# Tuning a nanobody against an NB-ARC domain-containing protein

The surface this nanobody covered was a row of strands and the loops beside them, mixing aromatic, aliphatic and charged side chains. It belongs to an NB-ARC domain-containing protein from asterids, and the sequence may represent just one domain.

Target: MESFSQQILIAPNLKTFYLCNCEKLKSLPDRMHCLTSLQSLDIYNCPGIGSFPEGGLPCSLNRLGIGNCAKLVAHRREWGLQRLPSLTHFIISGENEEDVLESFPEEGLLPSTLITLWIEDLPNLKSLNNRGLQLLCSLQNMGIGRCPQLQSLPEEGLPTSLVVLEILECPLLKPRCLREEGQDWHKIARIPLLHTDSELSFDRLTLGPTQSYSLFLHYAFQ

Starting nanobody: QVQLVESGGGSVQAGGSLRLSCAASGKDANISTVGWFRQAPGKEREGVAALYIVFMMEYYADSVKGRFTVSLDNAKNTVYLQMNSLKPEDTALYYCAARLFDTRDKPEDEEYDYWGQGTQVTVSA

Predicted structure:
Amino acid sequence: MESFSQQILIAPNLKTFYLCNCEKLKSLPDRMHCLTSLQSLDIYNCPGIGSFPEGGLPCSLNRLGIGNCAKLVAHRREWGLQRLPSLTHFIISGENEEDVLESFPEEGLLPSTLITLWIEDLPNLKSLNNRGLQLLCSLQNMGIGRCPQLQSLPEEGLPTSLVVLEILECPLLKPRCLREEGQDWHKIARIPLLHTDSELSFDRLTLGPTQSYSLFLHYAFQ
Amino acid sequence: QVQLVESGGGSVQAGGSLRLSCAASGKDANISTVGWFRQAPGKEREGVAALYIVFMMEYYADSVKGRFTVSLDNAKNTVYLQMNSLKPEDTALYYCAARLFDTRDKPEDEEYDYWGQGTQVTVSA
């Protein structure tokens, strides 16, 4: 599938939109802001998509997931996510070695409404941007998985609003976060619900769609 | 203390479907993850799927991705594994397991803190 028909945009009750493995697709549907019931958008392995549509994403959107979309991630300054009044969940992942994302999130990239941030499989990610995270004053849940080059937590630590922190399979970060011994332990010791990995069990598991949007569109684009 | 009880196993023809349930009791514990594992005769136990509850993140083994789906019903304290397009290679004893968030006094490095007793799935050719 290389493009959408405009008739997809007249489904006003659509709550979830999931694109997976749409390698020929070059653009998202026009006028996505008109999908007033849309709560979740996940775009996975769609390398031809370089931008969100003119007019932006719908204001109803609660969750945005982006995985293996190097072109879209490269143009992230133009995402405009700070304009989304209801966005609470953001997921970013990548497995492509051509991905050069070394620091994330830039200041002002993610909206202050964000409650949950998940960062996974970013092979070149070396640092978490201190200023970008400081602005996430509502952030309660943060997860970092399979970021092999991530060396340390930000100098000023993590947002004080955090309640949940998961750190999974981050070999350079793990020794710094060891309970009472790691150089970064003081940055996470106050977080009530903390999980740092043992090095097991998810080696063979990869991120899939959430059950709330494993809908008809999932298989239509494979 | 958390107890996990699996149900829904059985015998089915190839191409068929089954839904496994993992019911948790005593769920005042801070569960971070529920995992599904399987062990075929003569093989090592392997991970099948995992659900990170707070993050609503679903993970799958490549061999089952697209065929299996994990989900949560908070009202029933139950995690499901929907298994579609079953193959004889899916024949195994299936376990659910729960991982808690780390606490200061956890004595051993075990990935999952609680395990169910397992439910048998048999897929005939």

Numbering runs sequentially along each chain, without an antibody scheme. All structures and outcomes here were computed from models of the interface, not measured. Each design was compared with the baseline, the best design up to that point, and changes were carried forward only where stated.

## Serine 32 to threonine, phenylalanine 55 to leucine, leucine 100 to tyrosine

The nanobody's Phe55, in CDR2, lay against a broad target patch including Trp118, Asn141, Met142 and Glu166. Ser32 grazed Glu166, and Leu100 had no steady partner. Together, the changes were expected to reduce affinity sharply. No reliable pose emerged, so the cause stayed unclear, though Phe55 had the most contact to lose.

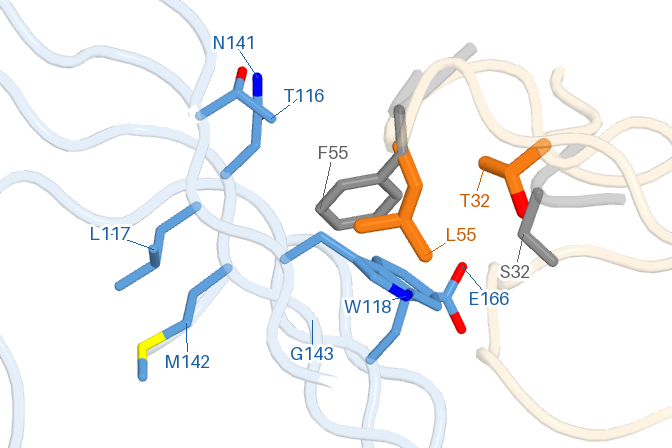
Leu55 and Thr32 laid onto the baseline pose near target Trp118, Asn141 and Glu166, with old side chains gray, new ones orange and target residues blue. Dashes in these pictures mark polar contacts in a single prediction; the description keeps to bonds found in a majority of the models.

## Asparagine 30 to arginine, methionine 57 to proline, phenylalanine 101 to tyrosine

Asn30 touched the target's Leu193, Met57 its Ile91, Trp118 and Leu207, and Phe101 its Val164, Glu166 and Leu193. Predicted affinity fell steeply, and the nanobody could not be placed with confidence. Proline may have distorted CDR2, but it was never tested alone.

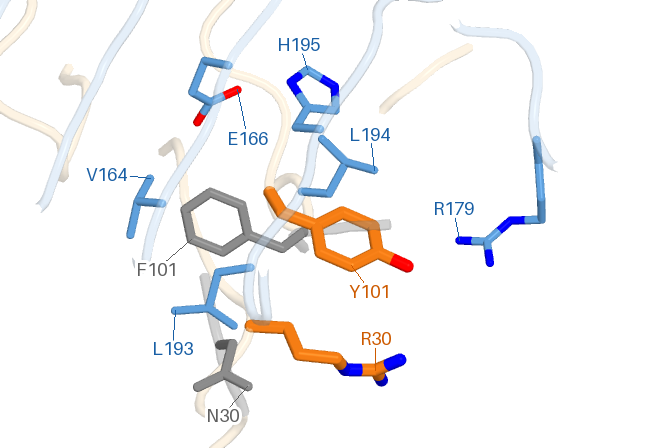
Tyr101 and Arg30 laid onto the baseline pose near target Val164, Glu166 and Leu193.

## Threonine 33 to histidine, aspartate 102 to leucine

Thr33 in CDR1 brushed the target's Phe202, while Asp102 in CDR3 formed a backbone hydrogen bond with its Leu194. This pair was expected to leave affinity about the same. His33 packed against Phe202 and Leu102 kept the bond, which needs no particular side chain.

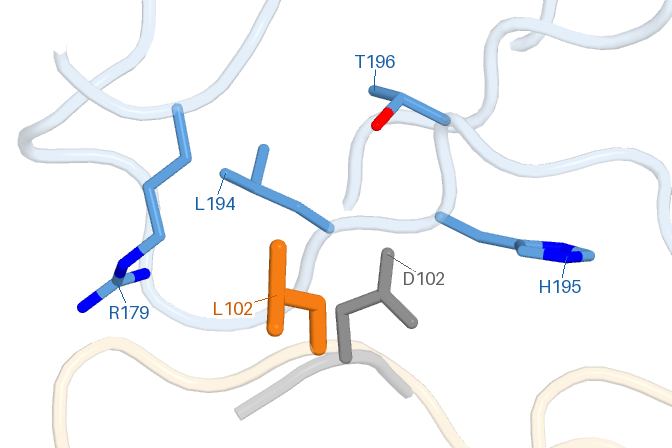
Aspartate 102 to leucine beside target Arg179, Leu194 and His195.

## Tyrosine 59 to tryptophan

Tyr59 in CDR2 hydrogen-bonded to the target's Trp118 and Glu120 and rested along its Leu205, Thr206 and Leu207. This single change was expected to reduce affinity greatly, and it left no trustworthy pose. Tryptophan is bulkier and lacks the hydroxyl, so it probably matched neither the space nor the polar partners.

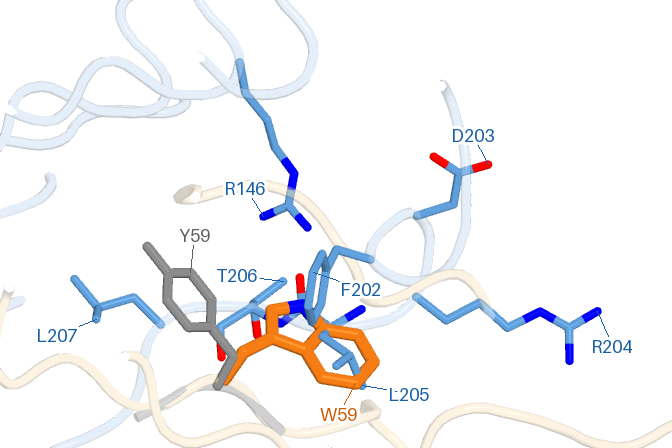
Trp59 laid onto the baseline pose near target Phe202, Leu205 and Leu207.

## Phenylalanine 101 to tyrosine, aspartate 102 to proline

These CDR3 neighbours supplied packing around the target's Leu193 and the backbone bond to its Leu194. A large loss of affinity was predicted, again without a dependable pose. Proline has no backbone amide hydrogen and restricts loop shape, either of which could have disturbed that bond.

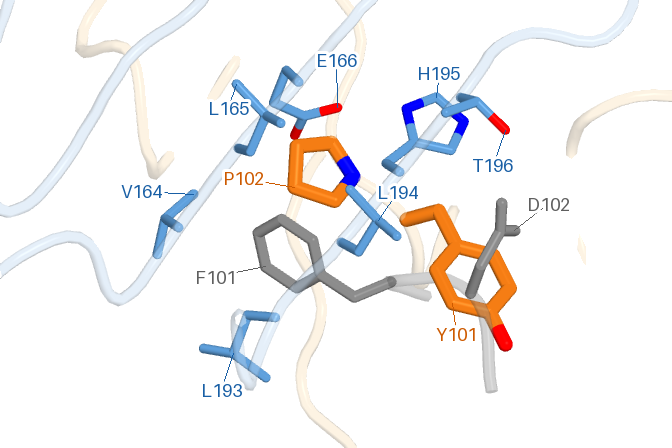
Tyr101 and Pro102 laid onto the baseline pose near target Val164, Leu193 and Leu194.

## Tyrosine 52 to phenylalanine

Tyr52 in CDR2 sat against the target's Trp118, Glu166 and Leu168. Removing its hydroxyl was expected to enhance affinity, and this design became the baseline. Phe52 kept those contacts and also reached the target's Leu200. The hydroxyl had shown no hydrogen bond to the target, so a nonpolar ring plausibly suited these greasy neighbours better.

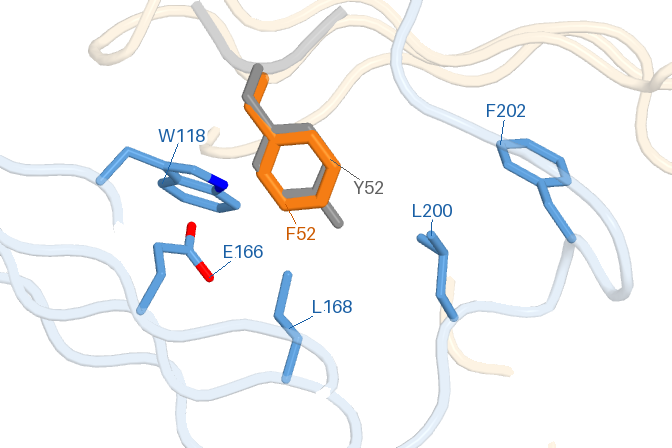
Tyrosine 52 to phenylalanine among target Trp118, Leu168 and Leu200.

## Threonine 33 to histidine, valine 54 to leucine, tyrosine 59 to serine

In the new baseline, Thr33 skimmed the target's Glu166, Val54 touched its Asn141, and Tyr59 still bonded to its Trp118 and Glu120. The combination was expected to reduce affinity severely. The pose shifted, with His33 grazing the target's His195 and Leu54 meeting its Val164. Ser59 touched Leu205 and bonded to the Arg204 backbone, but seemed too short to reach tyrosine's polar partners.

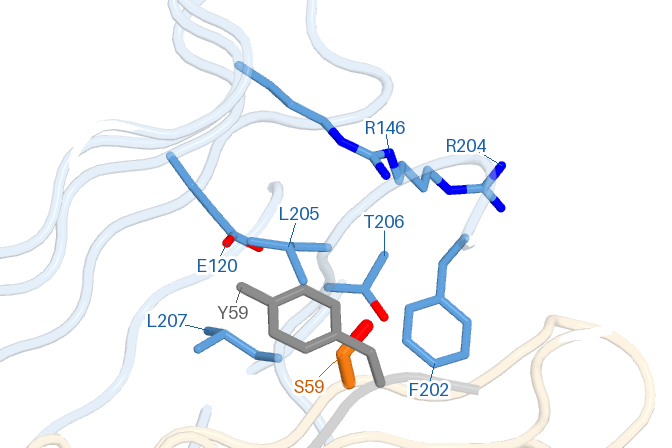
Tyrosine 59 to serine near target Glu120, Arg204 and Leu205.

## Phenylalanine 52 to leucine, phenylalanine 55 to asparagine

Both CDR2 rings leaned on the target's Trp118 and Glu166, with Phe55 extending across its Asn141 and Met142. Replacing them brought a steep drop in predicted affinity, and no convincing pose was found. Small, polar asparagine may have covered the patch poorly, although this design alone could not separate the two changes.

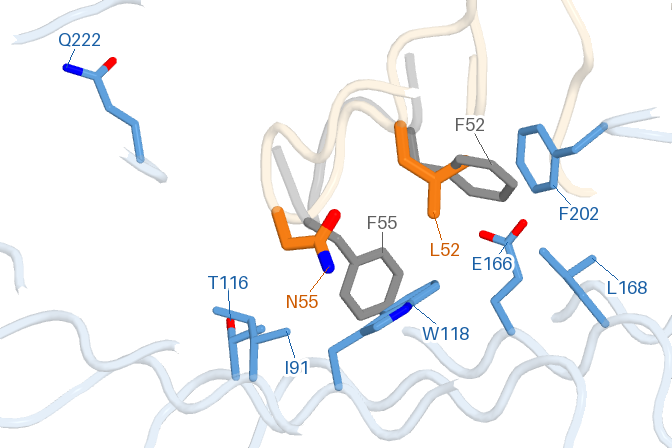
Asn55 and Leu52 near target Thr116, Trp118 and Leu168.

## Serine 32 to aspartate, threonine 33 to serine

These CDR1 residues each made glancing contact with the target's Glu166. Affinity was expected to hold roughly steady. Ser33 had no consistent partner, and Asp32 brought a like charge near Glu166. A new hydrogen bond from the nanobody's Glu111 to the target's Ser201 may have offset any repulsion.

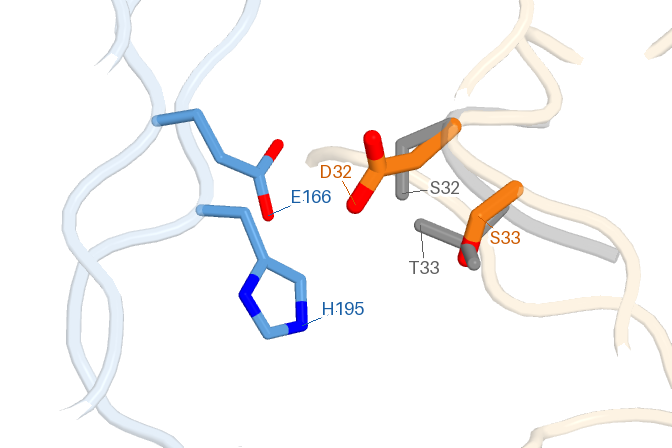
Asp32 and Ser33 near target Glu166 and His195.

## Serine 32 to aspartate, tyrosine 59 to asparagine, aspartate 105 to glutamate

Ser32 lay at the edge of the target's Glu166, Tyr59 linked its Glu120 to the loop around Leu205, and Asp105 had no regular contact. The prediction was for much weaker affinity. In a shifted pose, Asn59 touched the target's Phe202 and Leu205 but lost tyrosine's hydrogen bonds. Asp32 had just been tolerated and Glu105 remained unengaged, making position 59 the likeliest cause.

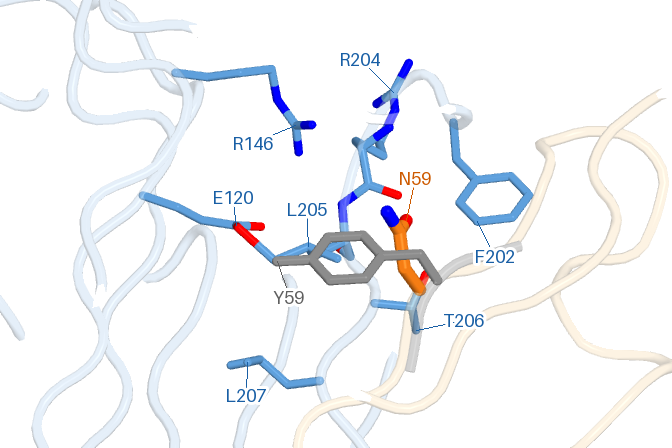
Tyrosine 59 to asparagine near target Glu120, Phe202 and Leu205.

## Phenylalanine 52 to arginine, aspartate 102 to proline, glutamate 111 to arginine

Phe52 contacted the target's Trp118, Glu166, Leu168 and Leu200, Asp102 bonded to its Leu194 and Thr196, and Glu111 met its Glu199 and Ser201. These changes were expected to reduce affinity. As the pose moved, Arg52 formed a salt bridge with Glu166 but left both leucines, Pro102 lost the hydrogen bonds, and Arg111 disengaged. The new charge pair apparently could not repay those losses.

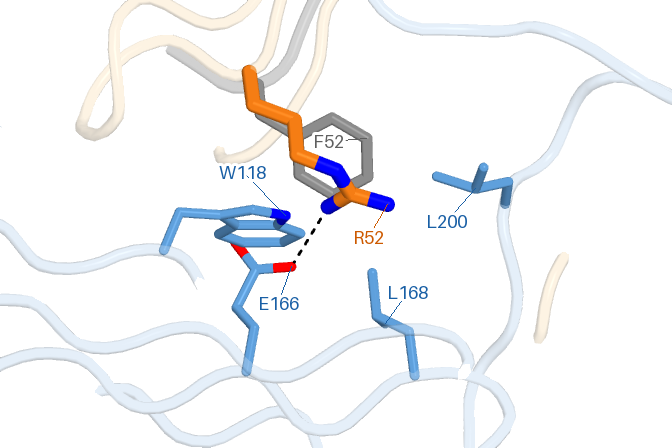
Phenylalanine 52 to arginine near target Trp118, Glu166 and Leu168.

## Glycine 26 to phenylalanine, alanine 29 to phenylalanine, threonine 33 to aspartate

Of these CDR1 residues, only Thr33 reached the target, lightly, at Glu166. Little change in affinity was expected. Neither new ring found a steady partner, which probably explains why the added bulk brought nothing. Asp33 sat near the like-charged Glu166, and the nanobody's Ser32 replaced its Arg99 in bonding to the target's His195.

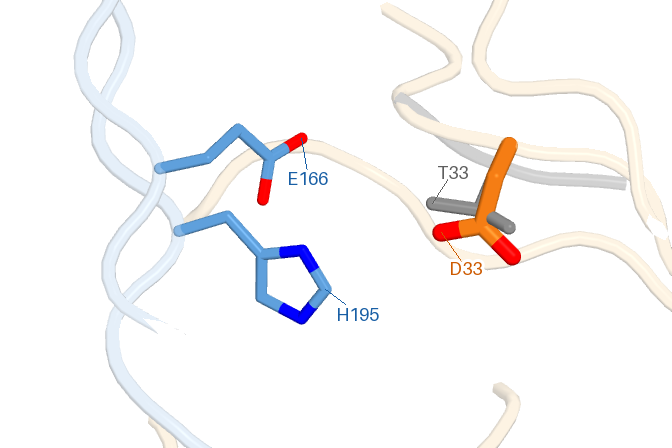
Threonine 33 to aspartate near target Glu166 and His195.

## Tyrosine 59 to glutamate

Tyr59 offered a hydroxyl to the target's Trp118 and Glu120 and a ring to its Leu205 and Leu207. Glutamate was expected to reduce affinity drastically. The pose shifted, and Glu59 formed a salt bridge with the target's Arg146 while crowding the negative Glu120. Repulsion probably compounded the loss of packing and hydrogen bonds.

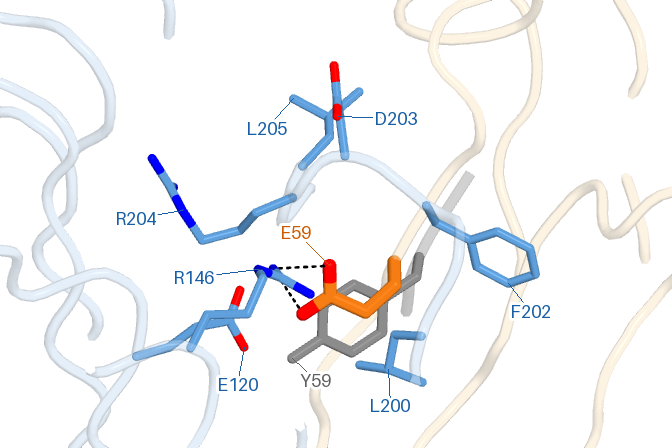
Tyrosine 59 to glutamate near target Glu120, Arg146 and Leu205.

## Phenylalanine 101 to tyrosine

Phe101 covered the target's Val164, Glu166 and Leu193 through His195. On its own, the added hydroxyl left predicted affinity essentially unchanged. Tyr101 retained Val164 and Leu193, while the bond to His195 passed from the nanobody's Arg99 to its Leu100 backbone. This suggested that the accompanying changes drove the earlier losses with Tyr101, although the baseline had since changed.

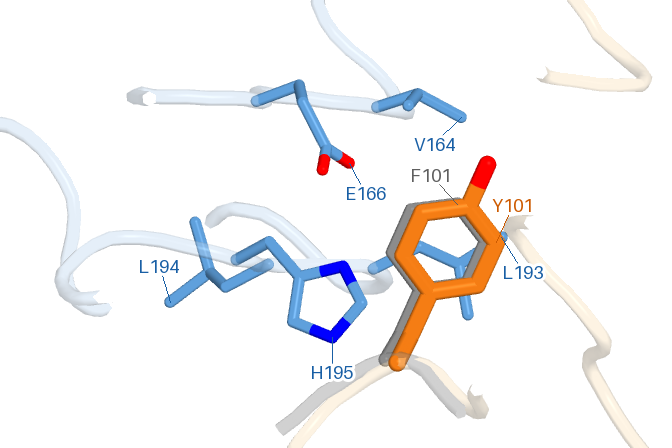
Phenylalanine 101 to tyrosine beside target Val164, Leu193 and His195.

## Phenylalanine 52 to leucine, phenylalanine 55 to methionine

The two rings flanked the target's Trp118, with Phe52 toward its Leu168 and Phe55 toward its Met142. This pairing was expected to enhance affinity and became the baseline. In an adjusted pose, Leu52 held Trp118 and Leu168, and Met55 touched Trp118, Asn141, Met142 and Glu166. The nanobody's Ser32 and Val54 gained packing on the target's His195 and Val164, respectively.

The earlier Leu52 design differed only in having Asn55, so methionine clearly suited that position better in the models. Its flexible, nonpolar chain may have let the loop settle while keeping the patch covered.

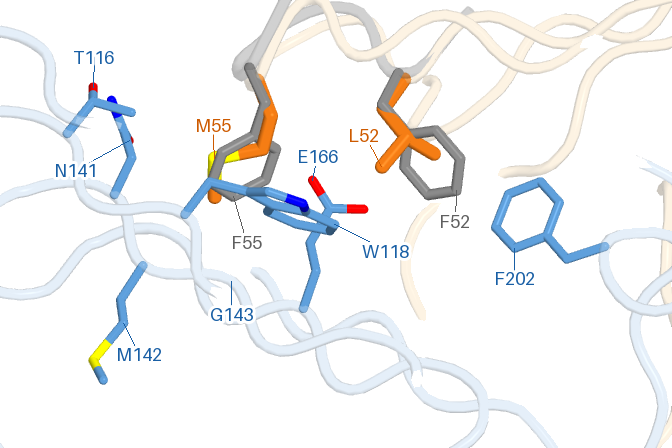
Met55 and Leu52 near target Trp118, Asn141 and Met142.

## Alanine 50 to leucine, methionine 56 to glutamate, arginine 99 to threonine

Ala50 touched the target's Phe202, Met56 had no lasting contact, and Arg99 rested on its His195. The trio was expected to enhance affinity further, and all three changes were carried forward.

With the pose shifted, Leu50 reached the target's Leu205 as well as Phe202, Glu56 made a backbone hydrogen bond to its Arg63, and Thr99 kept His195 while bonding to Ser198. The nanobody's Phe37 and Ala97 closed onto the target's Leu200. A larger nonpolar residue at 50 and a shorter one at 99 may have seated this target loop more snugly, but no change was isolated.

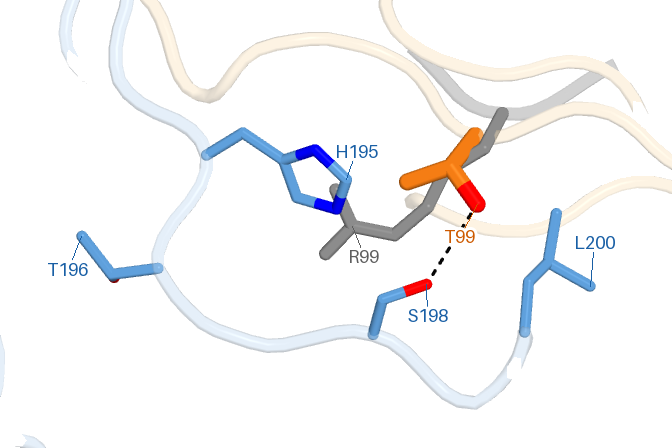
Arginine 99 to threonine beside target His195, Ser198 and Leu200.

## Glutamate 58 to serine

Glu58 paired backbones with the target's Gly208, touched its Thr210 and bonded to the Gln211 backbone. Serine was expected to make no real difference to affinity, so the baseline stood. Only the Gly208 bond remained, suggesting that the glutamate side chain had contributed little.

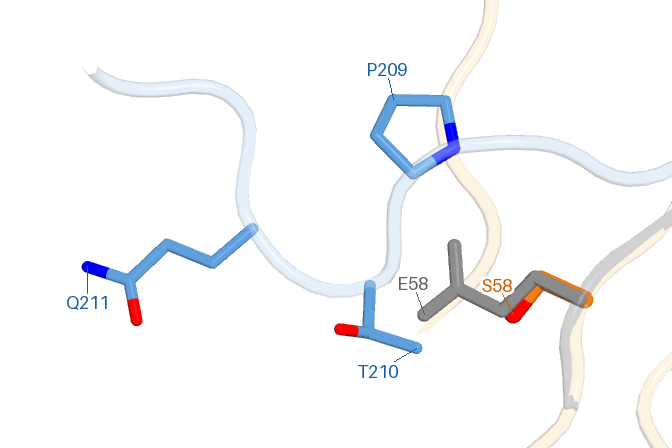
Glutamate 58 to serine beside target Pro209, Thr210 and Gln211.

## What this target wants from a binder

The best design carried Leu50, Leu52, Met55, Glu56 and Thr99. Its interface was modelled with confidence, and its predicted affinity was far above that of the start.

Final nanobody: QVQLVESGGGSVQAGGSLRLSCAASGKDANISTVGWFRQAPGKEREGVALLLIVMEMEYYADSVKGRFTVSLDNAKNTVYLQMNSLKPEDTALYYCAATLFDTRDKPEDEEYDYWGQGTQVTVSA

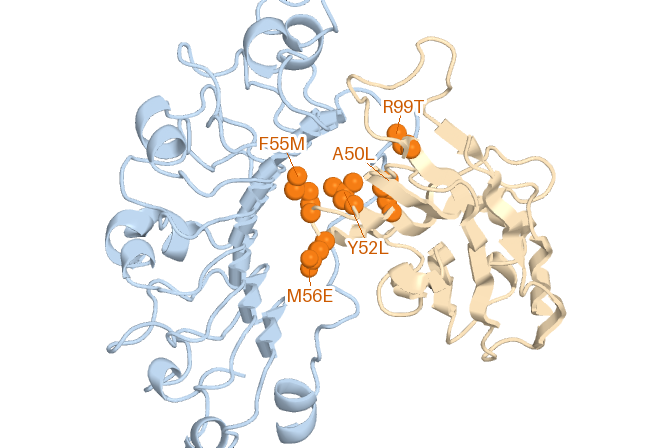
The final complex, with the target pale blue, the nanobody pale orange and side chains that differ from the start as orange spheres.

The predictions favored an interface built on CDR2. The nanobody's position 59 needed tyrosine, whose hydroxyl could bond to the target's Trp118 and Glu120 while its ring lay along Leu205 to Leu207. Around the target's Trp118, the models preferred nonpolar side chains at 52 and 55, best as leucine with methionine. Leu50, Glu56 and Thr99 helped as a group, with leucine facing the target's Phe202 and Leu205 and threonine meeting its Ser198.

In CDR3, either phenylalanine or tyrosine served at 101, against the target's Val164 and Leu193. Positions 58 and 102 appeared to work mainly through their backbones, and the CDR1 changes offered no evident gain.

The predictions argued against replacing Tyr59 or putting asparagine at 55. Prolines at 57 or 102 and arginine at 52 also looked risky, though each was tested only alongside other changes. New salt bridges did not rescue predicted affinity in designs that gave up nonpolar packing and hydrogen bonds.